# Reading a nanobody interface with a KOW domain-containing protein

The target is a KOW domain-containing protein from Chitinophagaceae.

Target sequence: MKYEIGDKIIVLHSKEEGRVIDIINDQMVMIEVRGVRFPAYMDQIDFPYFTMFSQAPKPVPKKVIYR

Starting nanobody, numbered sequentially along the chain: QVQLQESGGGLVQAGGSLTLSCAVSGLTFSTYDMGWFRQAPGKEREFVAAIFSVGDYPYYTDSVKGRFTISRDNAKNTVFLQMNSLKPEDTAVYYCAASRTRDLLRFLRGRGVDYWGQGTQVTVSS

The two are predicted to dock like this:
């Protein structure tokens, strides 16, 4: 299962950011974008990349993460 | 050569029930997301219900949840809308829609629809 409830996502067609609200089935999730909830196919969304001039997301260092 | 033919509309008293059908030909039905939209006089066409090709997952606008049930029969190339507990505000022309774009946000907004039916009138009297 690629996505989990709470995951941040981007809608590929519109580039709008949202998050996963629920898992519908093997190919679909319920997402929320700007307060609107609707189903989406998993192949039409992706994880957002946080970039400033094409910088890859930084890994989270284990030594600095506390519970 | 693609045809979407709605049927089952008519006049019914409030609280009554109707079943709409949409017979589809000229396409590979099982790969299409199917939906129902409606347009009341003087209003814009609005989404009612969809049934997606993956898992036959149904999705409804809030005003019809619990009263309407969408289903599909891929062997008969037909989508159905069972309408129960009908209200005068359900009065509209109901349109069948088919899309294979997989852009569900656009589809639910009545955009990215590949094929529309001609519509069937549903009139709910009080």
């Amino acid at each position: 299962m690629k996505y989990e409830i709470g995951d941040k996502i981007i809608v590929l067609h519109s580039k709008e950011e949202g998050r996963v609200i629920d898992i519908i089935n093997d190919q679909m999730v319920m997402i929320e974008v700007r307060g609107v909830r609707f189903p989406a196919y998993m192949d039409q969304i992706d994880f957002p990349y946080f970039t400033m001039f094409s910088q890859a997301p930084k890994p989270v260092p284990k030594k600095v993460i506390y519970r | 050569q693609v045809q979407l033919q709605e049927s089952g509309g008519g006049l019914v008293q409030a609280g009554g029930s109707l079943t709409l059908s949409c017979a589809v030909s000229g396409l590979t039905f099982s790969t299409y997301d199917m939906g129902w939209f409606r347009q009341a006089p003087g209003k814009e066409r609005e989404f009612v219900a969809a049934i997606f090709s993956v898992g036959d997952y149904p999705y409804y606008t809030d005003s019809v949840k619990g009263r309407f049930t969408i289903s599909r029969d891929n062997a008969k190339n037909t989508v159905f809308l069972q309408m129960n507990s009908l209200k005068p505000e359900d009065t509209a022309v109901y349109y069948c829609a088919a899309s294979r774009t997989r852009d569900l946000l656009r589809f639910l907004r009545g955009r990215g629809v590949d094929y529309w039916g001609q519509g069937t009138q549903v009139t709910v009297s009080s």

Every structure and every effect on binding described here comes from computation, not from measurement.

## The CDR loops

What happens when the starting nanobody, our first working design, takes V54N and Y57F in CDR2?

Prediction: The candidate is predicted to bind much more weakly. Before the changes, binder Val54 rests against target Gln27, Met28 and Tyr41, and binder Tyr57 against target Ile24. Afterward, the complex cannot be modelled reliably. Asparagine brings a polar amide to a largely nonpolar patch and phenylalanine lacks tyrosine's hydroxyl, so either could be responsible.

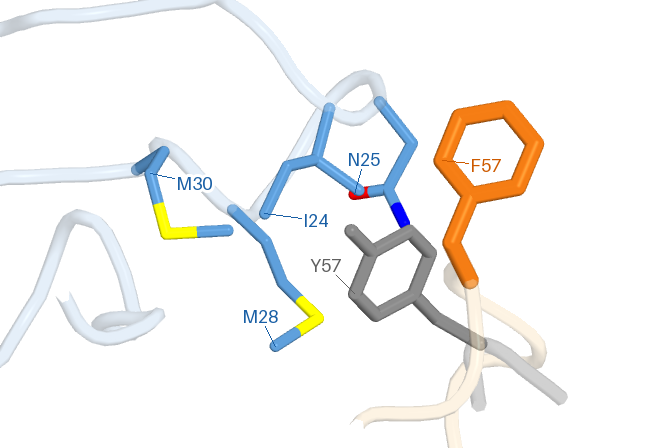
Y57F is overlaid on the earlier pose near target Ile24, Asn25, Met28 and Met30, with the old side chain gray, the new one orange and target residues blue. In every panel, a dashed line is a polar contact in that particular model; a bond that most other predictions lack is treated as absent in the text.

How does the binder respond to two shorter side chains in CDR3, L104V and R106A?

Prediction: Together they are predicted to improve binding greatly, and this becomes the working design. Binder Leu104 lies against target Pro39, Ala40 and Tyr41, and valine keeps Pro39 and Tyr41. Binder position 106 has no lasting contact as arginine or alanine. In CDR2, Phe52 now reaches target Tyr41, and Tyr57 reaches target Met30 and Pro39. A trimmer CDR3 may let CDR2 settle closer, though neither change can be credited alone.

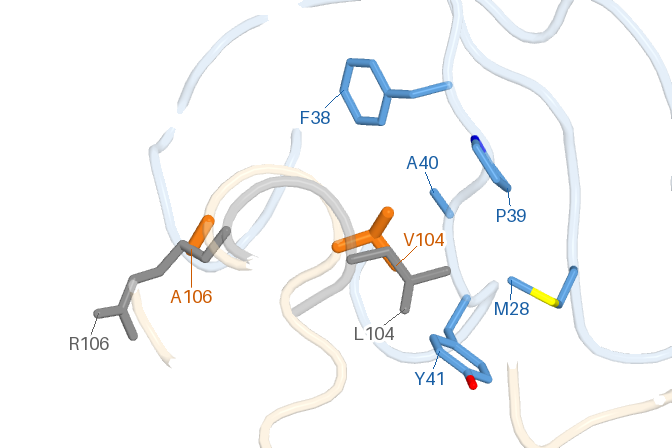
L104V and R106A are shown with target Met28, Phe38, Pro39, Ala40 and Tyr41.

Suppose CDR1 gives up a negative charge through D33L while CDR2 acquires one through Y57E. What follows?

Prediction: This pair is computed to be strongly unfavorable. Binder Asp33 touches target Tyr41 and forms a hydrogen bond with it, which a leucine side chain cannot do. Binder Tyr57 covers target Ile24, Met30 and Pro39, a nonpolar surface likely to suit glutamate poorly. With no dependable pose for the candidate, both explanations remain inferences.

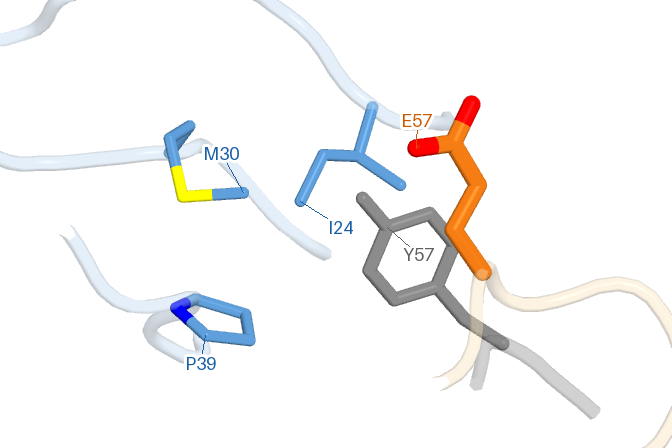
Y57E is laid onto the earlier pose beside target Ile24, Met30 and Pro39.

What about F52L in CDR2 with R102K in CDR3, one staying hydrophobic and the other positive?

Prediction: The changes are predicted to impair binding severely. In the working design, Phe52 meets target Met28, Pro39 and Tyr41, while binder Arg102 lies along target Tyr41 and Gln44 and forms a salt bridge with Asp43. The candidate cannot be placed with confidence. Shape may matter here, since leucine lacks the flat ring and lysine the broad guanidinium group.

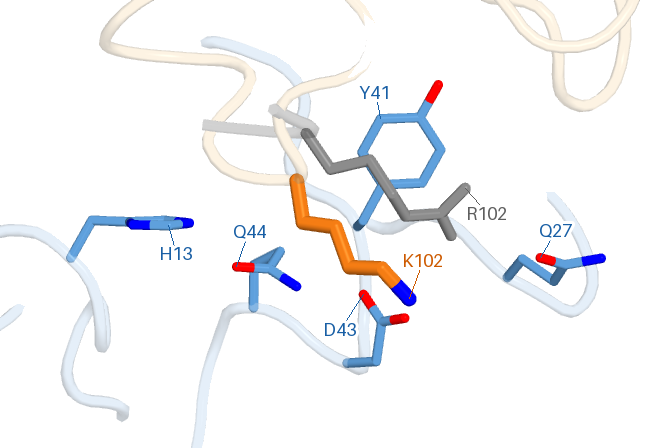
R102K is superimposed on the earlier pose with target His13, Gln27, Tyr41, Asp43 and Gln44.

S99T and G112A each add a methyl group to CDR3. What would you expect?

Prediction: The candidate is predicted to bind more tightly, and both changes are carried forward. Neither position holds a steady contact with the target, before or after. Elsewhere, binder Tyr59 picks up contact with target Met30, and binder Leu108 leaves target Phe38. Threonine and alanine restrict the backbone more than serine and glycine and might steady the loop, but the contacts do not establish a cause.

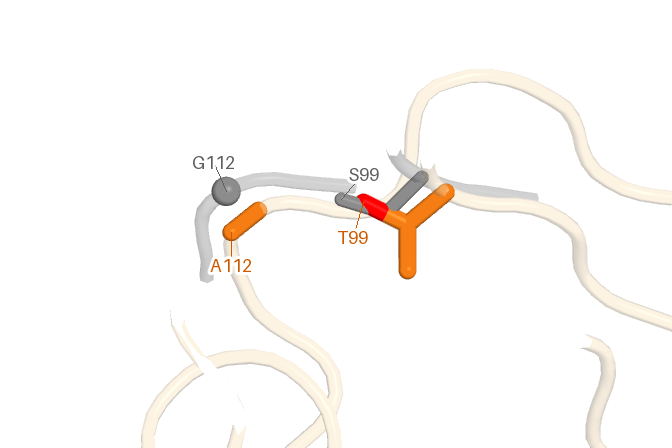
G112A and S99T are shown with no target residue near enough to draw.

## Around target Phe38, Pro39 and Tyr41

Where do Y59G in CDR2 and L105I in CDR3 take the design?

Prediction: They are predicted to diminish binding sharply. Binder Tyr59 sits on target Met30 and Pro39 and hydrogen-bonds to the backbone of target Arg37. Glycine keeps none of this, and binder Phe52 also loses target Tyr41. At binder position 105, isoleucine touches target Phe38 as leucine does. The missing tyrosine is the likelier cause, although it is not tested alone.

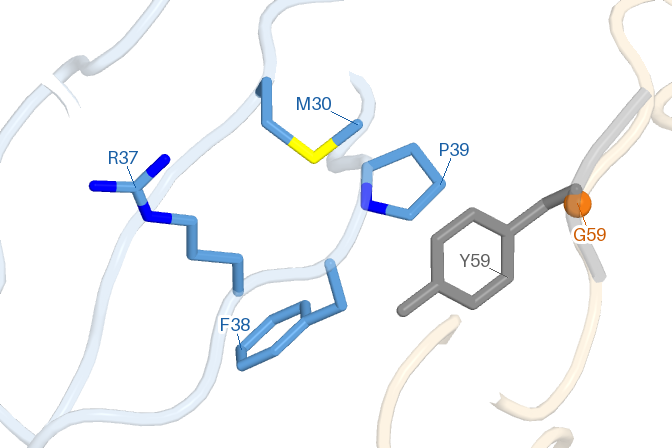
Y59G appears with target Met30, Arg37, Phe38 and Pro39.

What comes of adding a hydroxyl in CDR2 with F52Y, alongside T101N in CDR3?

Prediction: The combination is computed to be highly unfavorable. Binder Tyr52 keeps phenylalanine's partners, target Met28, Pro39 and Tyr41. Binder Thr101 only grazes target His13, and asparagine makes no stable contact, while binder Leu108 regains target Phe38. These small differences do not explain so large a loss. One possibility is that the hydroxyl is costly to bury.

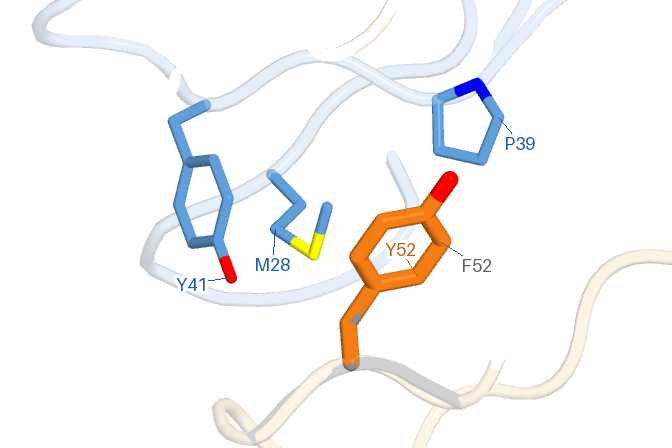
F52Y is shown at target Met28, Pro39 and Tyr41, with the old binder laid onto the new pose.

And if CDR2 receives a glycine, F52G, while CDR3 receives a proline, D103P?

Prediction: This nanobody is predicted to bind far more weakly, and its position on the target is uncertain. Glycine removes the ring that spans target Met28, Pro39 and Tyr41. Proline replaces binder Asp103, which leans on target His13, and constrains the backbone. A cavity, a distorted loop or both could account for the result.

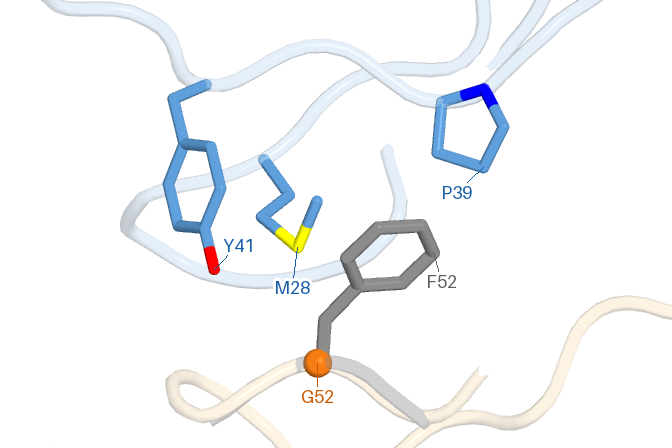
F52G is overlaid on the earlier pose with target Met28, Pro39 and Tyr41.

How do two larger hydrophobic residues fare, V54I in CDR2 and V104F in CDR3?

Prediction: The pair is predicted to impair binding substantially. Binder Ile54 keeps target Gln27 and Tyr41 but loses Met28. Binder Phe104 keeps target Pro39 and trades Tyr41 for Phe38, and binder Tyr59 comes off target Met30. New contacts do form: binder Leu108 meets target Phe38, and binder Arg109 makes a salt bridge with target Glu16. The added bulk may disturb the central fit by more than these repay.

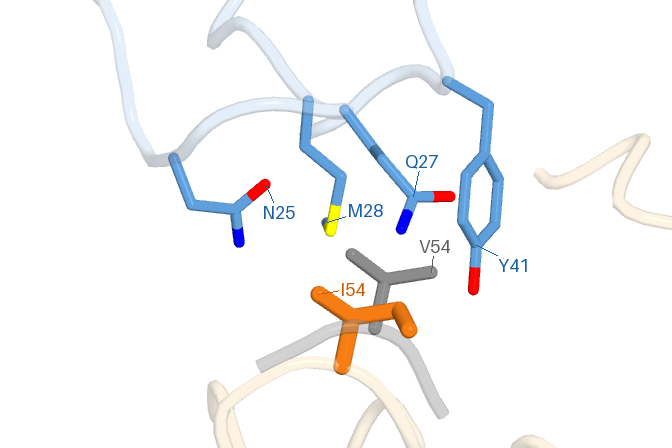
V54I is drawn among target Asn25, Gln27, Met28 and Tyr41.

## Binder position 59 and the target strand at Arg37

What is the effect of D33V in CDR1 together with Y59W in CDR2?

Prediction: Binding is predicted to be essentially unchanged, and the working design stays as it is. Binder Val33 loses aspartate's hydrogen bond to target Tyr41 and only brushes that residue, which binder Phe52 and Val54 also release. Binder Trp59 keeps target Met30 and Pro39 and adds Phe38, but drops the bond to the Arg37 backbone. Binder Asp103 gains a hydrogen bond to target His13. The gains and losses plausibly cancel.

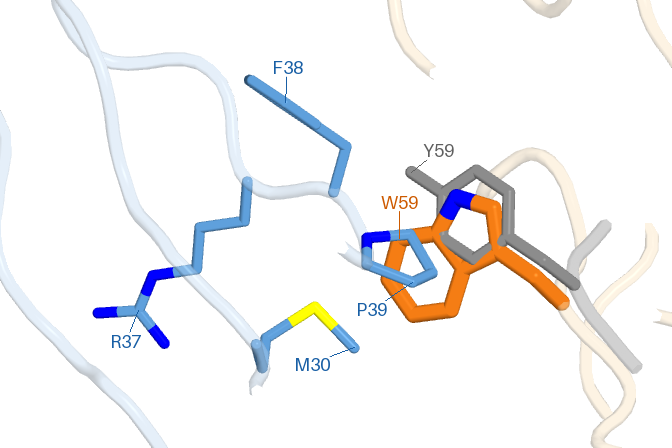
Y59W is shown against target Met30, Arg37, Phe38 and Pro39.

Both F52K and Y59F fall in CDR2. Which way do they move binding?

Prediction: They are computed to be very unfavorable, and no trustworthy pose emerges. Lysine puts a charge where binder Phe52 meets target Met28, Pro39 and Tyr41, none of which offers an opposite charge. Binder Phe59 retains a ring that could cover target Met30 and Pro39, but has no hydroxyl to offer the Arg37 backbone. Either change may contribute.

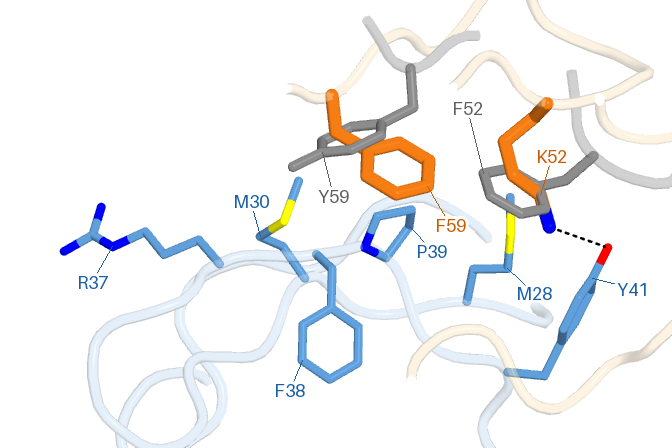
Y59F and F52K appear with target Met28, Met30, Arg37, Phe38, Pro39 and Tyr41.

What if the binder becomes more negative, through Y59E in CDR2 and R102L in CDR3?

Prediction: These changes are predicted to diminish binding greatly. The modelled complex is too uncertain to read, so only the old contacts can guide us. Glutamate is probably a poor substitute for a ring over target Met30 and Pro39. Leucine might still touch target Tyr41, but it cannot reproduce the salt bridge between binder Arg102 and target Asp43.

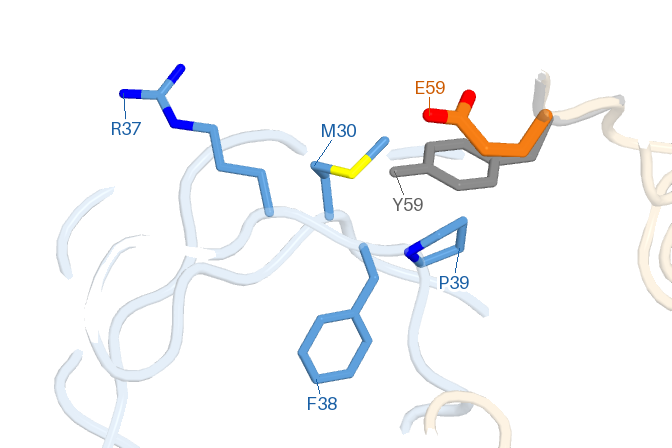
Y59E is placed on the earlier pose near target Met30, Arg37, Phe38 and Pro39.

## Binder positions 52, 101 and 105

Take a ring out of CDR2 with F52L and put one into CDR3 with L105Y. What results?

Prediction: The candidate is predicted to bind much more weakly, with no reliable placement on the target. Leucine may cover target Met28, Pro39 and Tyr41 less well than binder Phe52, and tyrosine may not fit where binder Leu105 meets target Phe38. F52L has now fared badly with different partners, which casts suspicion on it without isolating it.

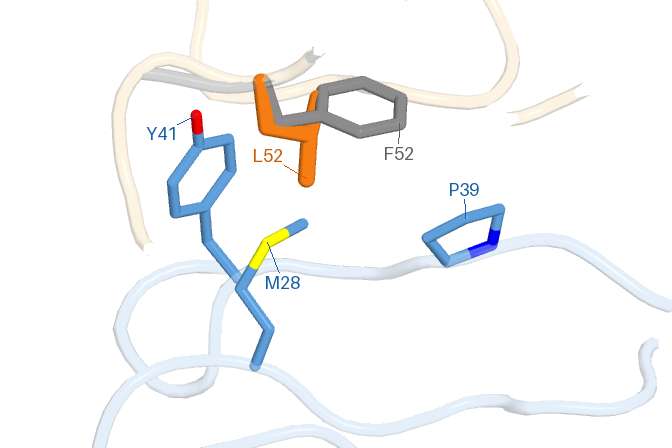
F52L is superimposed on the earlier pose beside target Met28, Pro39 and Tyr41.

How does CDR2 behave when F52W accompanies Y59E?

Prediction: The pair is predicted to impair binding heavily, and the pose shifts. Binder Trp52 keeps target Pro39, exchanges Met28 and Tyr41 for Phe38, and hydrogen-bonds to the Arg37 backbone. Binder Glu59 leaves target Met30 and Pro39 for Val36 and Arg37, making both a backbone hydrogen bond and a salt bridge with the latter.

Binder Val54 moves from target Gln27 to Ile24 and Pro39, binder Tyr57 reaches target Ile21, and binder Asp33 loses target Tyr41 entirely. The new contacts apparently do not make up for the original arrangement.

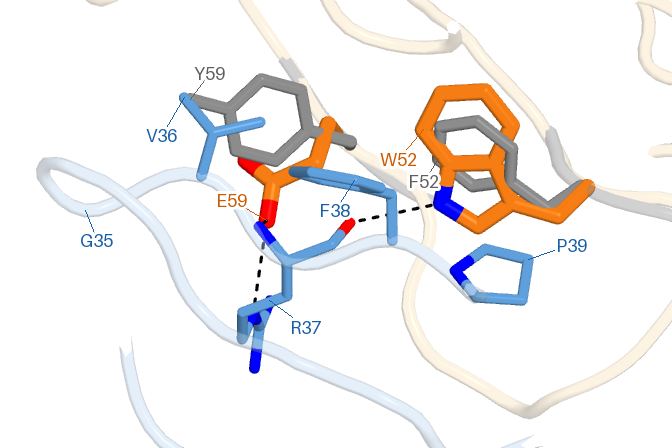
Y59E and F52W are shown with target Gly35, Val36, Arg37, Phe38 and Pro39, with the old binder laid onto the new pose.

What do T101L and L105V, both in CDR3, do to the design?

Prediction: They are computed to be unfavorable. Binder Leu101 loses threonine's faint touch on target His13, while binder Val105 still meets target Phe38. The backbone of binder Val54 gains a hydrogen bond to target Asn25, but binder Tyr59 loses target Met30. Looser hydrophobic packing is a possible reason, though the contacts single out neither change.

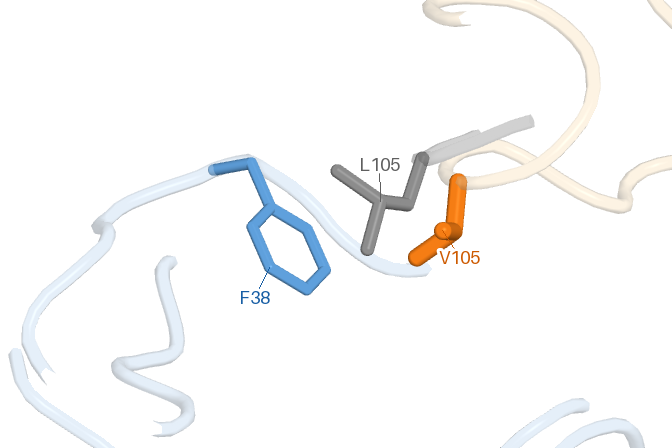
L105V is drawn next to target Phe38.

What would you expect from two small hydroxyl-bearing residues, P58T in CDR2 and T101S in CDR3?

Prediction: They are predicted to boost binding, and both join the working design. Binder position 58 has no persistent target contact in either form, and binder Ser101 skims target His13 as threonine does. The contacts leave the gain unexplained. Replacing proline might relax the backbone between binder Tyr57 and Tyr59, but the serine could equally matter.

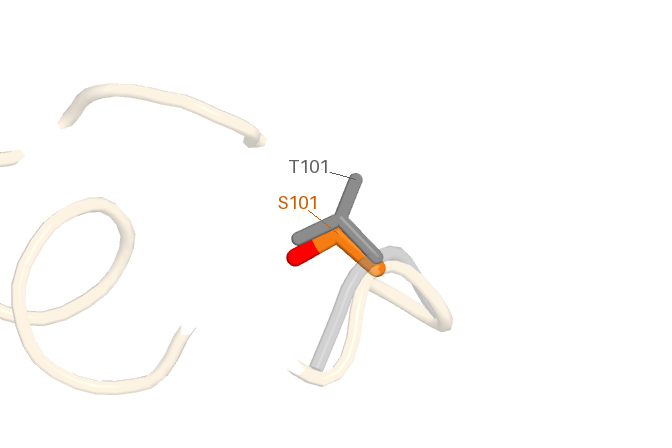
T101S is shown with no target residue close enough to include.

## What the target wants from a binder

The best design overall carries P58T, S99T, T101S, L104V, R106A and G112A, and is predicted to bind far more tightly than the starting nanobody.

Final sequence: QVQLQESGGGLVQAGGSLTLSCAVSGLTFSTYDMGWFRQAPGKEREFVAAIFSVGDYTYYTDSVKGRFTISRDNAKNTVFLQMNSLKPEDTAVYYCAATRSRDVLAFLRGRAVDYWGQGTQVTVSS

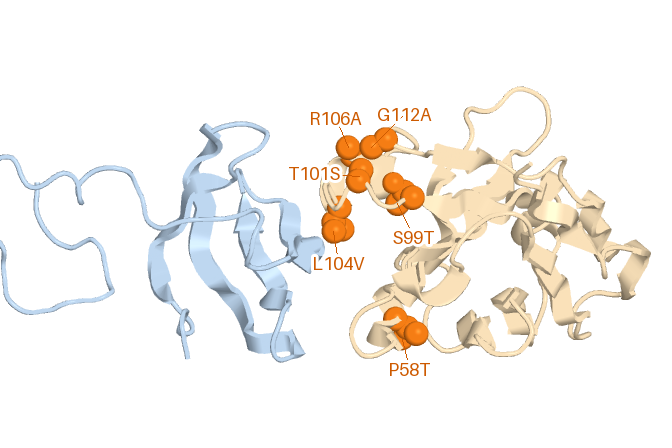
The whole final complex is shown with the target pale blue, the binder pale orange and the side chains that differ from the start as orange spheres.

The predictions favor aromatic and compact hydrophobic side chains gathered around target Pro39 and Tyr41. From CDR2, Phe52 covers target Met28, Pro39 and Tyr41, Tyr57 covers target Ile24 and Pro39, and Tyr59 covers target Met30 and Pro39 while bonding to the Arg37 backbone. Binder Val54 and Val104 flank target Tyr41, and binder Leu105 meets target Phe38.

Polar contacts complete the modelled interface. Binder Arg102 pairs with target Asp43, binder Asp33 hydrogen-bonds to target Tyr41, the binder's Val54 backbone bonds to target Asn25, and binder Asp103 rests on target His13. There is some latitude, since D33V with Y59W is computed to be about neutral.

Because the changes come in pairs, advice on any single binder position is tentative. The predictions favor keeping Phe52, Tyr57, Arg102 and Leu105, as every candidate that replaces one fares worse. They argue against charges on the nonpolar patch, losing the ring at position 59, and enlarging positions 54 and 104 together. The predicted gains come with a smaller residue at 104 and with changes at loop positions that touch the target little or not at all, leaving the other contacting side chains in place.